# Designing a minibinder against Flammeovirga 3-oxoacyl-ACP synthase

The target is 3-oxoacyl-ACP synthase from Flammeovirga, possibly a single domain of it.

Target sequence: MKDLFITDSIHLSNNKITYRGEDAHFEAEDLKQFLKKVYKSLELSYSKFFKMDLMSKAGVLATEFLVRNNNLIEKYNDDEVGLVFVNKSASLDTDQQHHDTIKEASAYFPSPSIFVYTLPNIVMGEVCIKHKWNGEQQFFIQDTMDLPFLYENVVQTFQSTSTKACIFGWVDCFESQLNVKLVLVEKGSENDTPFALKQLESIF

Starting minibinder: GEEEIIIFVLAFMRDEDGNLVYFIIVLRDGEYRAAELTAEELEYYRELKRKGDYSRVNELLDELREAQQ

In silico complex, binder last:
């Protein structure tokens, strides 16, 4: 892509944050305690956090690192920050019942039949509510990241919407295994890492 | 605290045969709702978003939900 760059990235995993080349380790008995400790370390004052599920907590926290350290709220209008999140756990695993529900979700039960598949949307919803974002949001359910496909989708977001910055990556929490890896994509300068397939393959 | 923001999320997944399945998911008044999109409906949604015609996007979602009930 022409003038798009990866200007920041963050990785949250069990008891660990990797940010800007530094690892921070947290002693915690479980994911709930780990995410609470991360919340406190950011000195956040957002009581809704404690009502979120684990994946939403992790996504909000990871996003907060990118927001505060790049001044996204001051730099962009509410519709100029897009989200493109990907995970596996909202897809059908080996459960045939979940598979059938996905194929007929909207026709089967308007709300309850989609419960499994709204969890990733809960993450995006919570992030957008917190930061008052109303731009472009896309969620992909994939067993593994299809980077060529996702790259083109992110580029399209910049070309076809009001998006001027995009938070893109993997947001997954399944069976107490946390993996949240996000990059910040913006128009930038040649001193930044290019937003290109080769660089994405090394990150993801 | 107002939660009057209507959030539209495109969800993409693959079925057992590897075919893309598309959903539009809406968070409105704290409630999630979804409708499956055909490829043609997805393209139409994207055209409406490109034009900034969010009123028409809301109408499309209501029509799809009614048709799929």
């Amino acid at each position: 892509m022409k003038d798009l760059f990866i200007t920041d990235s963050i990785h949250l995993s069990n008891n660990k944050i990797t940010y800007r080349g530094e690892d921070a380790h947290f002693e915690a008995e479980d994911l709930k305690q780990f995410l609470k400790k991360v919340y406190k370390s950011l000195e956040l004052s957002y009581s809704k956090f404690f009502k979120m599920d684990l994946m939403s907590k992790a996504g909000v926290l990871a996003t907060e690192f990118l927001v505060r350290n790049n001044n996204l709220i001051e730099k962009y209008n509410d519709d100029e920050v897009g989200l493109v999140f990907v995970n596996k756990s909202a897809s059908l695993d080996t459960d045939q019942q979940h598979h059938d529900t996905i194929k007929e979700a909207s026709a089967y039960f308007p709300s309850p039949s989609i419960f499994v598949y709204t969890l990733p949307n809960i993450v995006m919803g919570e992030v957008c509510i917190k930061h008052k974002w109303n731009g472009e949001q896309q969620f992909f359910i994939q067993d593994t990241m299809d980077l060529p496909f996702l790259y083109e989708n992110v580029v399209q977001t910049f070309q076809s919407t009001s998006t001027k910055a995009c938070i893109f990556g993997w947001v997954d929490c399944f069976e107490s295994q946390l993996n949240v890896k996000l990059v910040l994509v913006e128009k930038g300068s040649e001193n930044d890492t290019p937003f290109a397939l080769k660089q994405l393959e090394s990150i993801f | 605290g107002e939660e009057e923001i209507i959030i539209f999320v495109l969800a993409f997944m693959r079925d057992e045969d590897g075919n893309l399945v598309y959903f539009i998911i809406v968070l409105r008044d704290g409630e999630y709702r979804a409708a499956e999109l055909t490829a043609e409906e997805l393209e139409y949604y994207r055209e409406l978003k490109r034009k900034g015609d969010y009123s028409r996007v809301n109408e499309l979602l209501d029509e799809l939900r009614e048709a799929q009930q």

All structures and outcomes here are computed, and none has been measured.

## The first strand and its neighbors

Problem: What does I7F/L10I, in the binder's first strand, do to the starting design?

Solution: The mutant is predicted to bind worse. Originally, I7 rests against target C128, and L10 makes backbone hydrogen bonds with target Q137 and F139. The mutant cannot be placed reliably, so neither edit can be singled out. The start remains the working design.

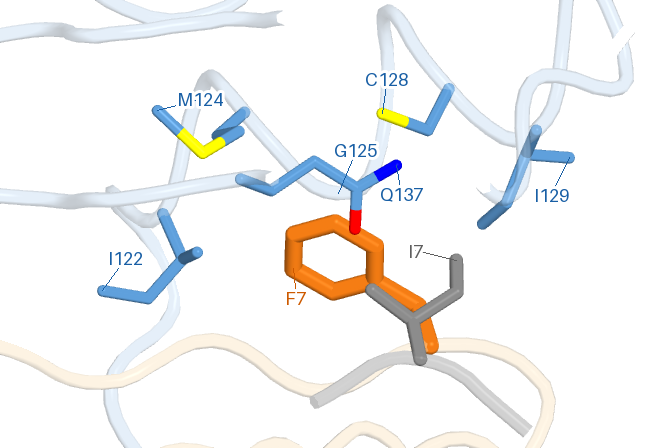
I7F near target M124, C128 and I129, with the old side chain gray, the new one orange and target residues blue. Throughout, dashed lines are the polar contacts of just the one model drawn; the text follows the consensus of the predictions, so the two can differ.

Problem: How does D15E/E16G fare, where that strand runs into a loop?

Solution: Predicted affinity is lower, and the binding geometry becomes uncertain. Neither original residue touches the target consistently, so contacts do not explain the loss.

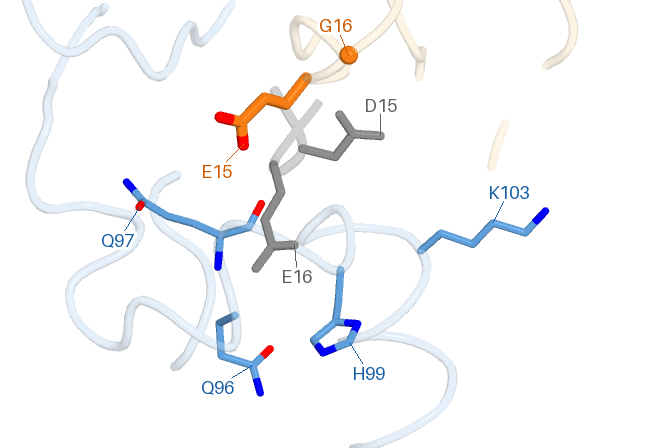
D15E/E16G with target Q96, H99 and K103.

Problem: What about E16I/R46H, in that loop and the first helix?

Solution: It is inferior by the score. E16 has no stable partner, and R46 only grazes target N153 and Q156. With no dependable model of the new complex, the cause stays open.

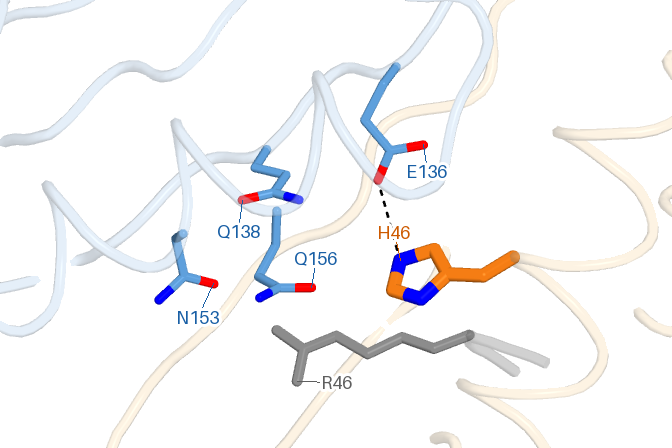
R46H with target Q138, N153 and Q156.

Problem: What follows from L27A/A34D, in the second and third strands?

Solution: The pair is computed to be strongly unfavorable, and no clear binding mode emerges. L27 lightly touches target G125 and I129, while A34 has no lasting contact. Alanine removes hydrophobic surface and aspartate is poorly suited to strands, so either could contribute.

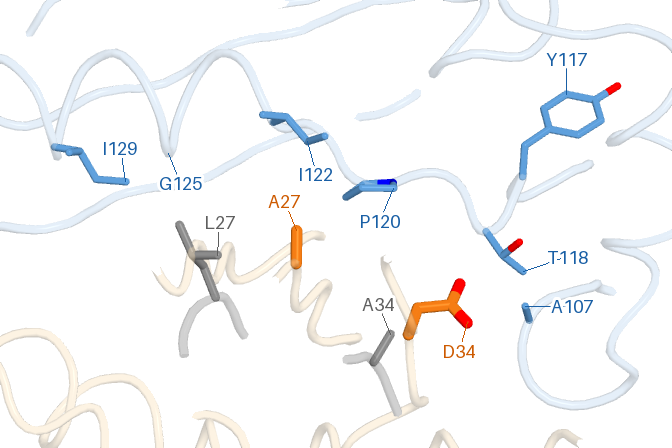
L27A/A34D with target Y117, G125 and I129.

Problem: How does I5M/V9I, near the binder's N-terminus, compare?

Solution: This mutant is predicted to bind better and becomes the working design. Where I5 merely brushes target K132, M5 packs against it. I9 keeps valine's contact with target Q137 and also reaches M124. Longer nonpolar side chains plausibly fill the space better.

The binder also shifts. F8 gains a backbone hydrogen bond to target Q137, A11 meets target F139, and F23 meets target Y117, while L20 and I25 lose target F149 and N121, respectively.

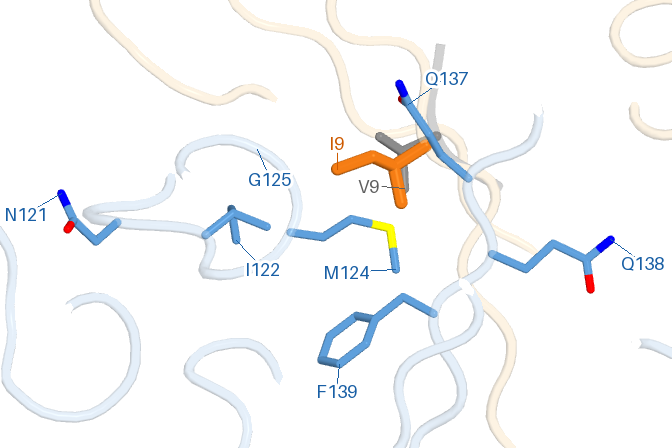
V9I with target M124, Q137 and F139.

## The face of the sheet

Problem: With I5M/V9I in place, what does F23L/I24L do in the second strand?

Solution: Predicted affinity is higher, and both edits are carried forward. Position 23 trades target Y117 for F115 as the binder moves again, and M13 also reaches that ring. Position 24 has no consistent contact before or after. F8 loses its new hydrogen bond, and I7 and E31 leave target G125 and T118, respectively. Gathering nonpolar groups around target F115 may outweigh those losses.

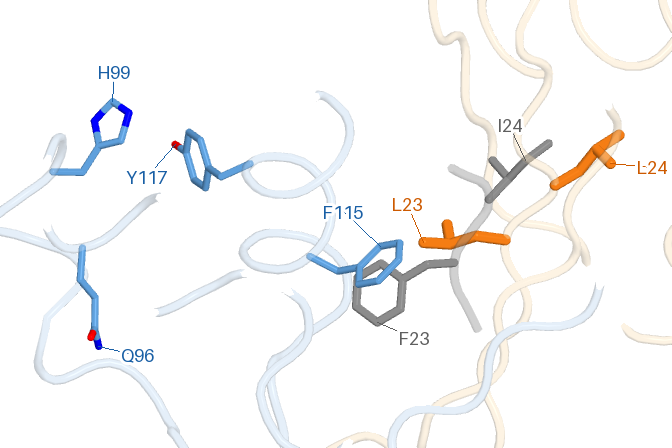
F23L/I24L with target F115 and Y117.

Problem: What happens with F12Q/Y32F, in the first and third strands?

Solution: The mutant is far inferior by the score. Q12 keeps the backbone hydrogen bonds to target F139 and I141 and still touches F140, but loses phenylalanine's packing on Q138. In a shifted complex, position 32 moves from target L119, P120 and I122 to V116 and I122. Losing either the ring at 12 or the hydroxyl at 32 could be responsible.

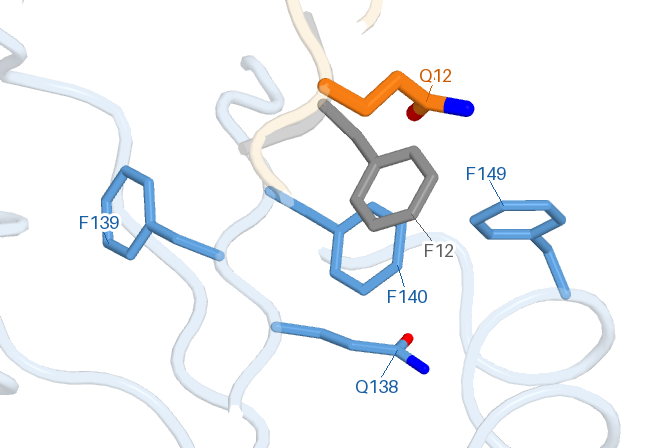
F12Q with target Q138, F139 and F140.

Problem: How does L23F/V57I/N58L fare, restoring phenylalanine and altering the second helix?

Solution: It is computed to be favorable and becomes the working design. F23 keeps leucine's contact with target F115 and adds P112, whose ring suits an aromatic partner. L20 regains target F149, and K49 hydrogen-bonds to the backbone of target N134. Positions 57 and 58 make no steady target contact in either form. They may act through the binder's fold, so F23 cannot take sole credit.

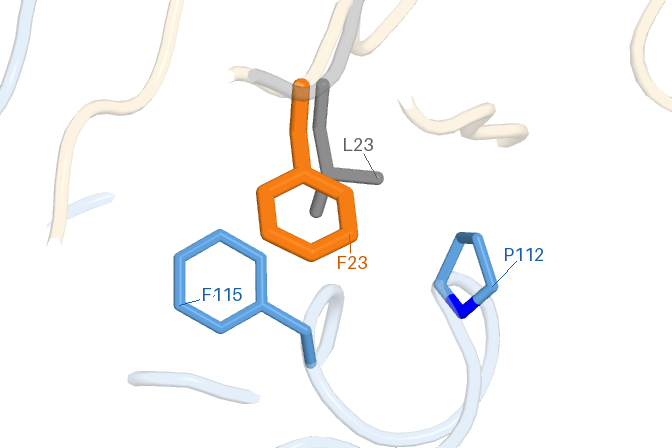
L23F with target P112 and F115.

## The strand pairing and the side chains beside it

Problem: What does F8M/L10I/E16Q do to this working design?

Solution: Predicted affinity falls. I10 preserves the backbone bonds to target Q137 and F139. Position 8 still skims target Q137 but no longer G135, and position 16 loses a faint contact with target Y108. Elsewhere, A11 and Y32 leave target F115 and N121, respectively. Intact strand pairing apparently does not ensure good packing around it.

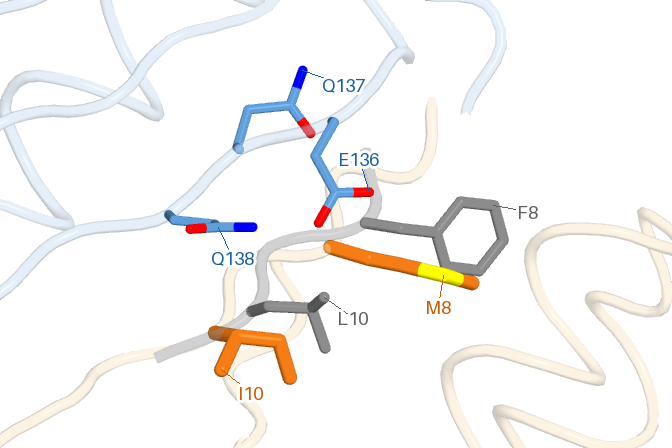
F8M/L10I with target E136, Q137 and Q138.

Problem: What comes of A11R/I25R, in the first and second strands?

Solution: The mutant is predicted to bind much worse, with no trustworthy placement. A11 and I25 both sit against target F115 and F139, and I25 also touches N121. Two long, charged side chains probably fit badly on this aromatic patch, where they would have to shed water.

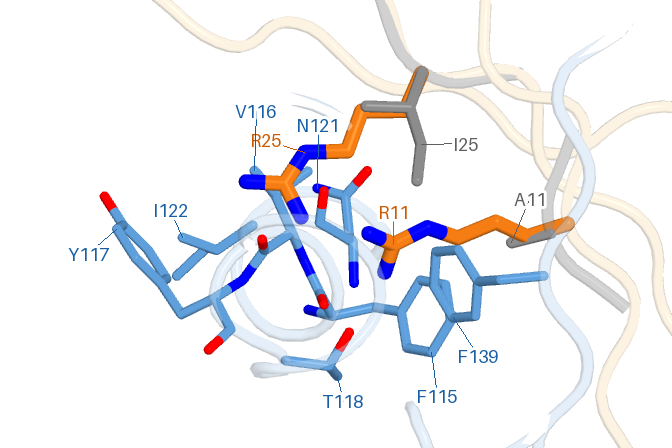
A11R/I25R laid onto the working design's pose, with target F115, N121 and F139.

Problem: How does F12M/R14F/E36Y, in the first and third strands, compare?

Solution: It is computed to be highly unfavorable. M12 retains phenylalanine's partners, and F14 reaches target F149 where arginine had no steady contact. E36 only grazes target P112, whereas Y36 packs against F109 and P112 and hydrogen-bonds to the P110 backbone. I9 and V21 gain contacts too, though Y32 loses target N121.

These mostly added contacts do not explain the drop. Both mutants that replace F12 fare badly, which suggests that its ring matters, though neither isolates it.

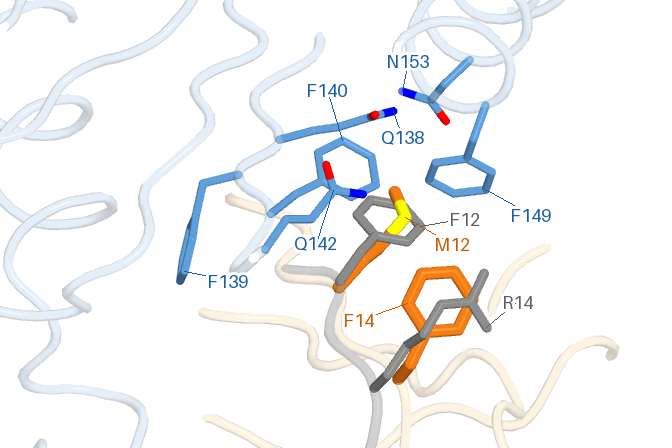
F12M/R14F with target Q138, F140 and F149.

Problem: What is the effect of I25R/R50Q, in the second strand and first helix?

Solution: Predicted affinity is far lower. R25 hydrogen-bonds to target N121 but gives up isoleucine's packing on F115 and F139. The binder shifts, and Y32 loses target V116 and N121. Position 50 just brushes target S160 either way. As with A11R/I25R, the likely problem is a charge replacing hydrophobic packing, which the new hydrogen bond does not seem to repay.

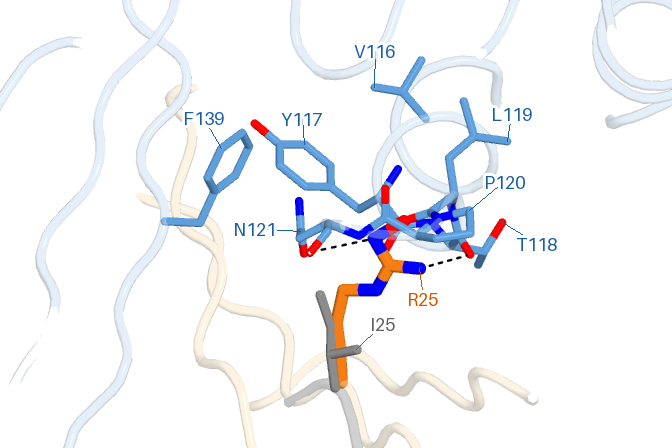
I25R with target V116, N121 and F139.

## The edges of the interface

Problem: What does F8E/F23Y/R46M do, across two strands and the first helix?

Solution: By the score it is greatly inferior. Y23 still lies against target P112 and F115. E8 keeps a light touch on target Q137 but not G135, and M46 loses arginine's glancing contacts with target E136, Q138 and Q156. Such small changes hardly explain the drop. Charge may matter, since adding glutamate and removing arginine makes the binder more negative near target E136.

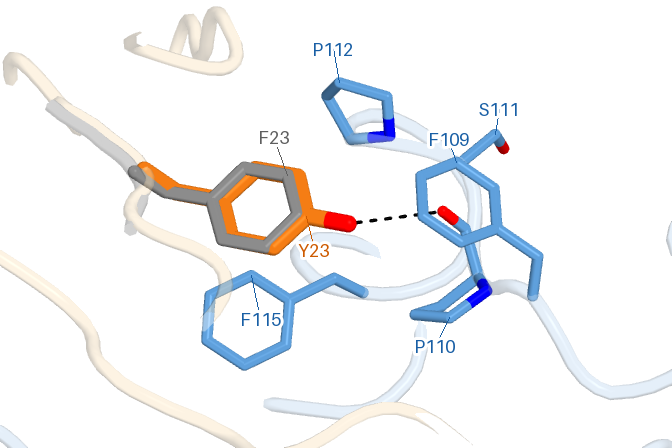
F23Y with target F109, P112 and F115.

Problem: What about I6N/R14V/E16V, at the two ends of the first strand?

Solution: This mutant is predicted to bind far worse. N6 picks up a slight contact with target N134, position 14 remains without a stable partner, and position 16 goes from grazing target Y108 to packing on K103. A34 gains target V116, but A11, L20 and Y32 lose target F115, F149 and N121, respectively. The new peripheral contacts seem a poor exchange for that packing.

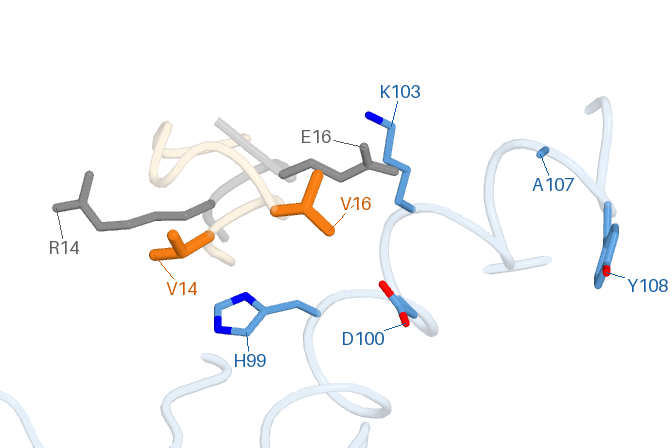
R14V/E16V with target K103, A107 and Y108.

Problem: How does L10M/F23D/A34F, with one edit in each strand, fare?

Solution: The combination is computed to be unfavorable. M10 keeps the backbone pairing, and position 34 trades light contacts with target P112 and V116 for packing on I114. D23 leaves target P112 and F115 to hydrogen-bond with Y117. A11 and M13 also lose target F115, and Y32 loses target V116. Uncovering F115 is a plausible cost.

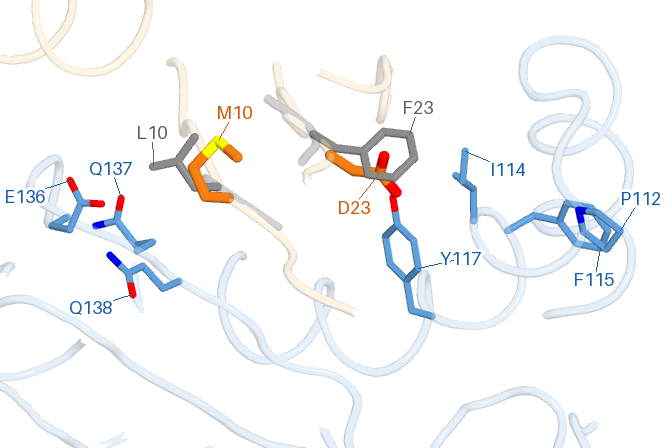
L10M/F23D with target P112, F115, Y117 and Q137.

Problem: What does I7V/F8H do, early in the first strand?

Solution: Predicted affinity is about the same, and the working design stays. The shorter V7 holds target C128 but loses I129, while H8 skims target Q137 without phenylalanine's touch on G135. Y32 loses target V116 and N121 here too, so those contacts appear dispensable, and their loss alone is unlikely to explain the earlier declines.

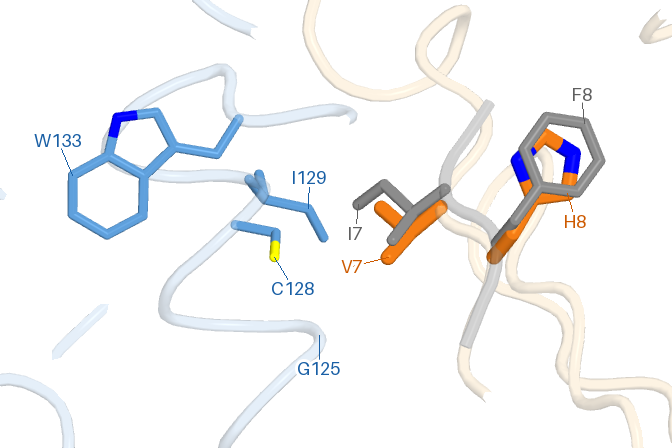
I7V/F8H with target C128, I129 and W133.

## What the target wants from a binder

The best design comes from the L23F/V57I/N58L mutant. Relative to the start it carries I5M/V9I/I24L/V57I/N58L, with F23 restored. It is predicted to bind far better than the start, through a confidently modelled interface.

Final sequence: GEEEMIIFILAFMRDEDGNLVYFLIVLRDGEYRAAELTAEELEYYRELKRKGDYSRILELLDELREAQQ

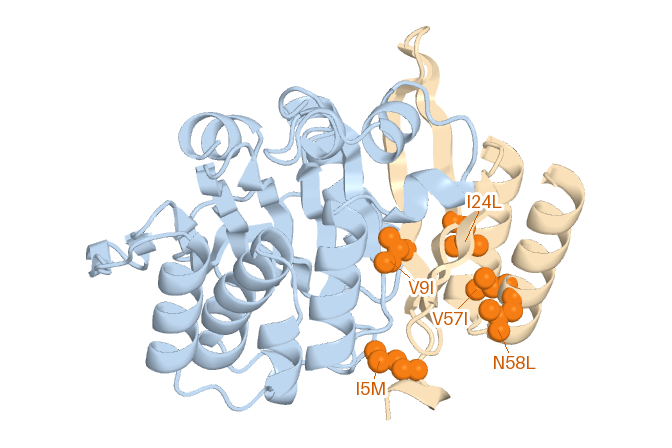
The whole final complex, with the target pale blue, the binder pale orange and side chains that differ from the start as orange spheres.

The predictions favor a binder strand that pairs with the target's own, through backbone hydrogen bonds from L10 and F12 to target Q137, F139 and I141. Leucine and phenylalanine are the best-supported side chains there, with the F12 ring against target Q138 and F140.

Beside that strand, they favor nonpolar cover for target F115 and F139, supplied by the small A11 and the larger M13, F23 and I25. Phenylalanine at 23 also reaches target P112, though leucine is workable. Aliphatic side chains extend the interface: M5 on target K132 and W133, isoleucine or valine at 7 on target C128, I9 on target M124, L20 on target F149, and L27 on target G125 and I129. At the rim, K49 hydrogen-bonds to the backbone of target N134 and G135.

The predictions disfavor charges at binder positions 11, 23 and 25, replacing F12, and gaining edge contacts at the expense of central packing. Every mutant combines edits, so these preferences remain inferences.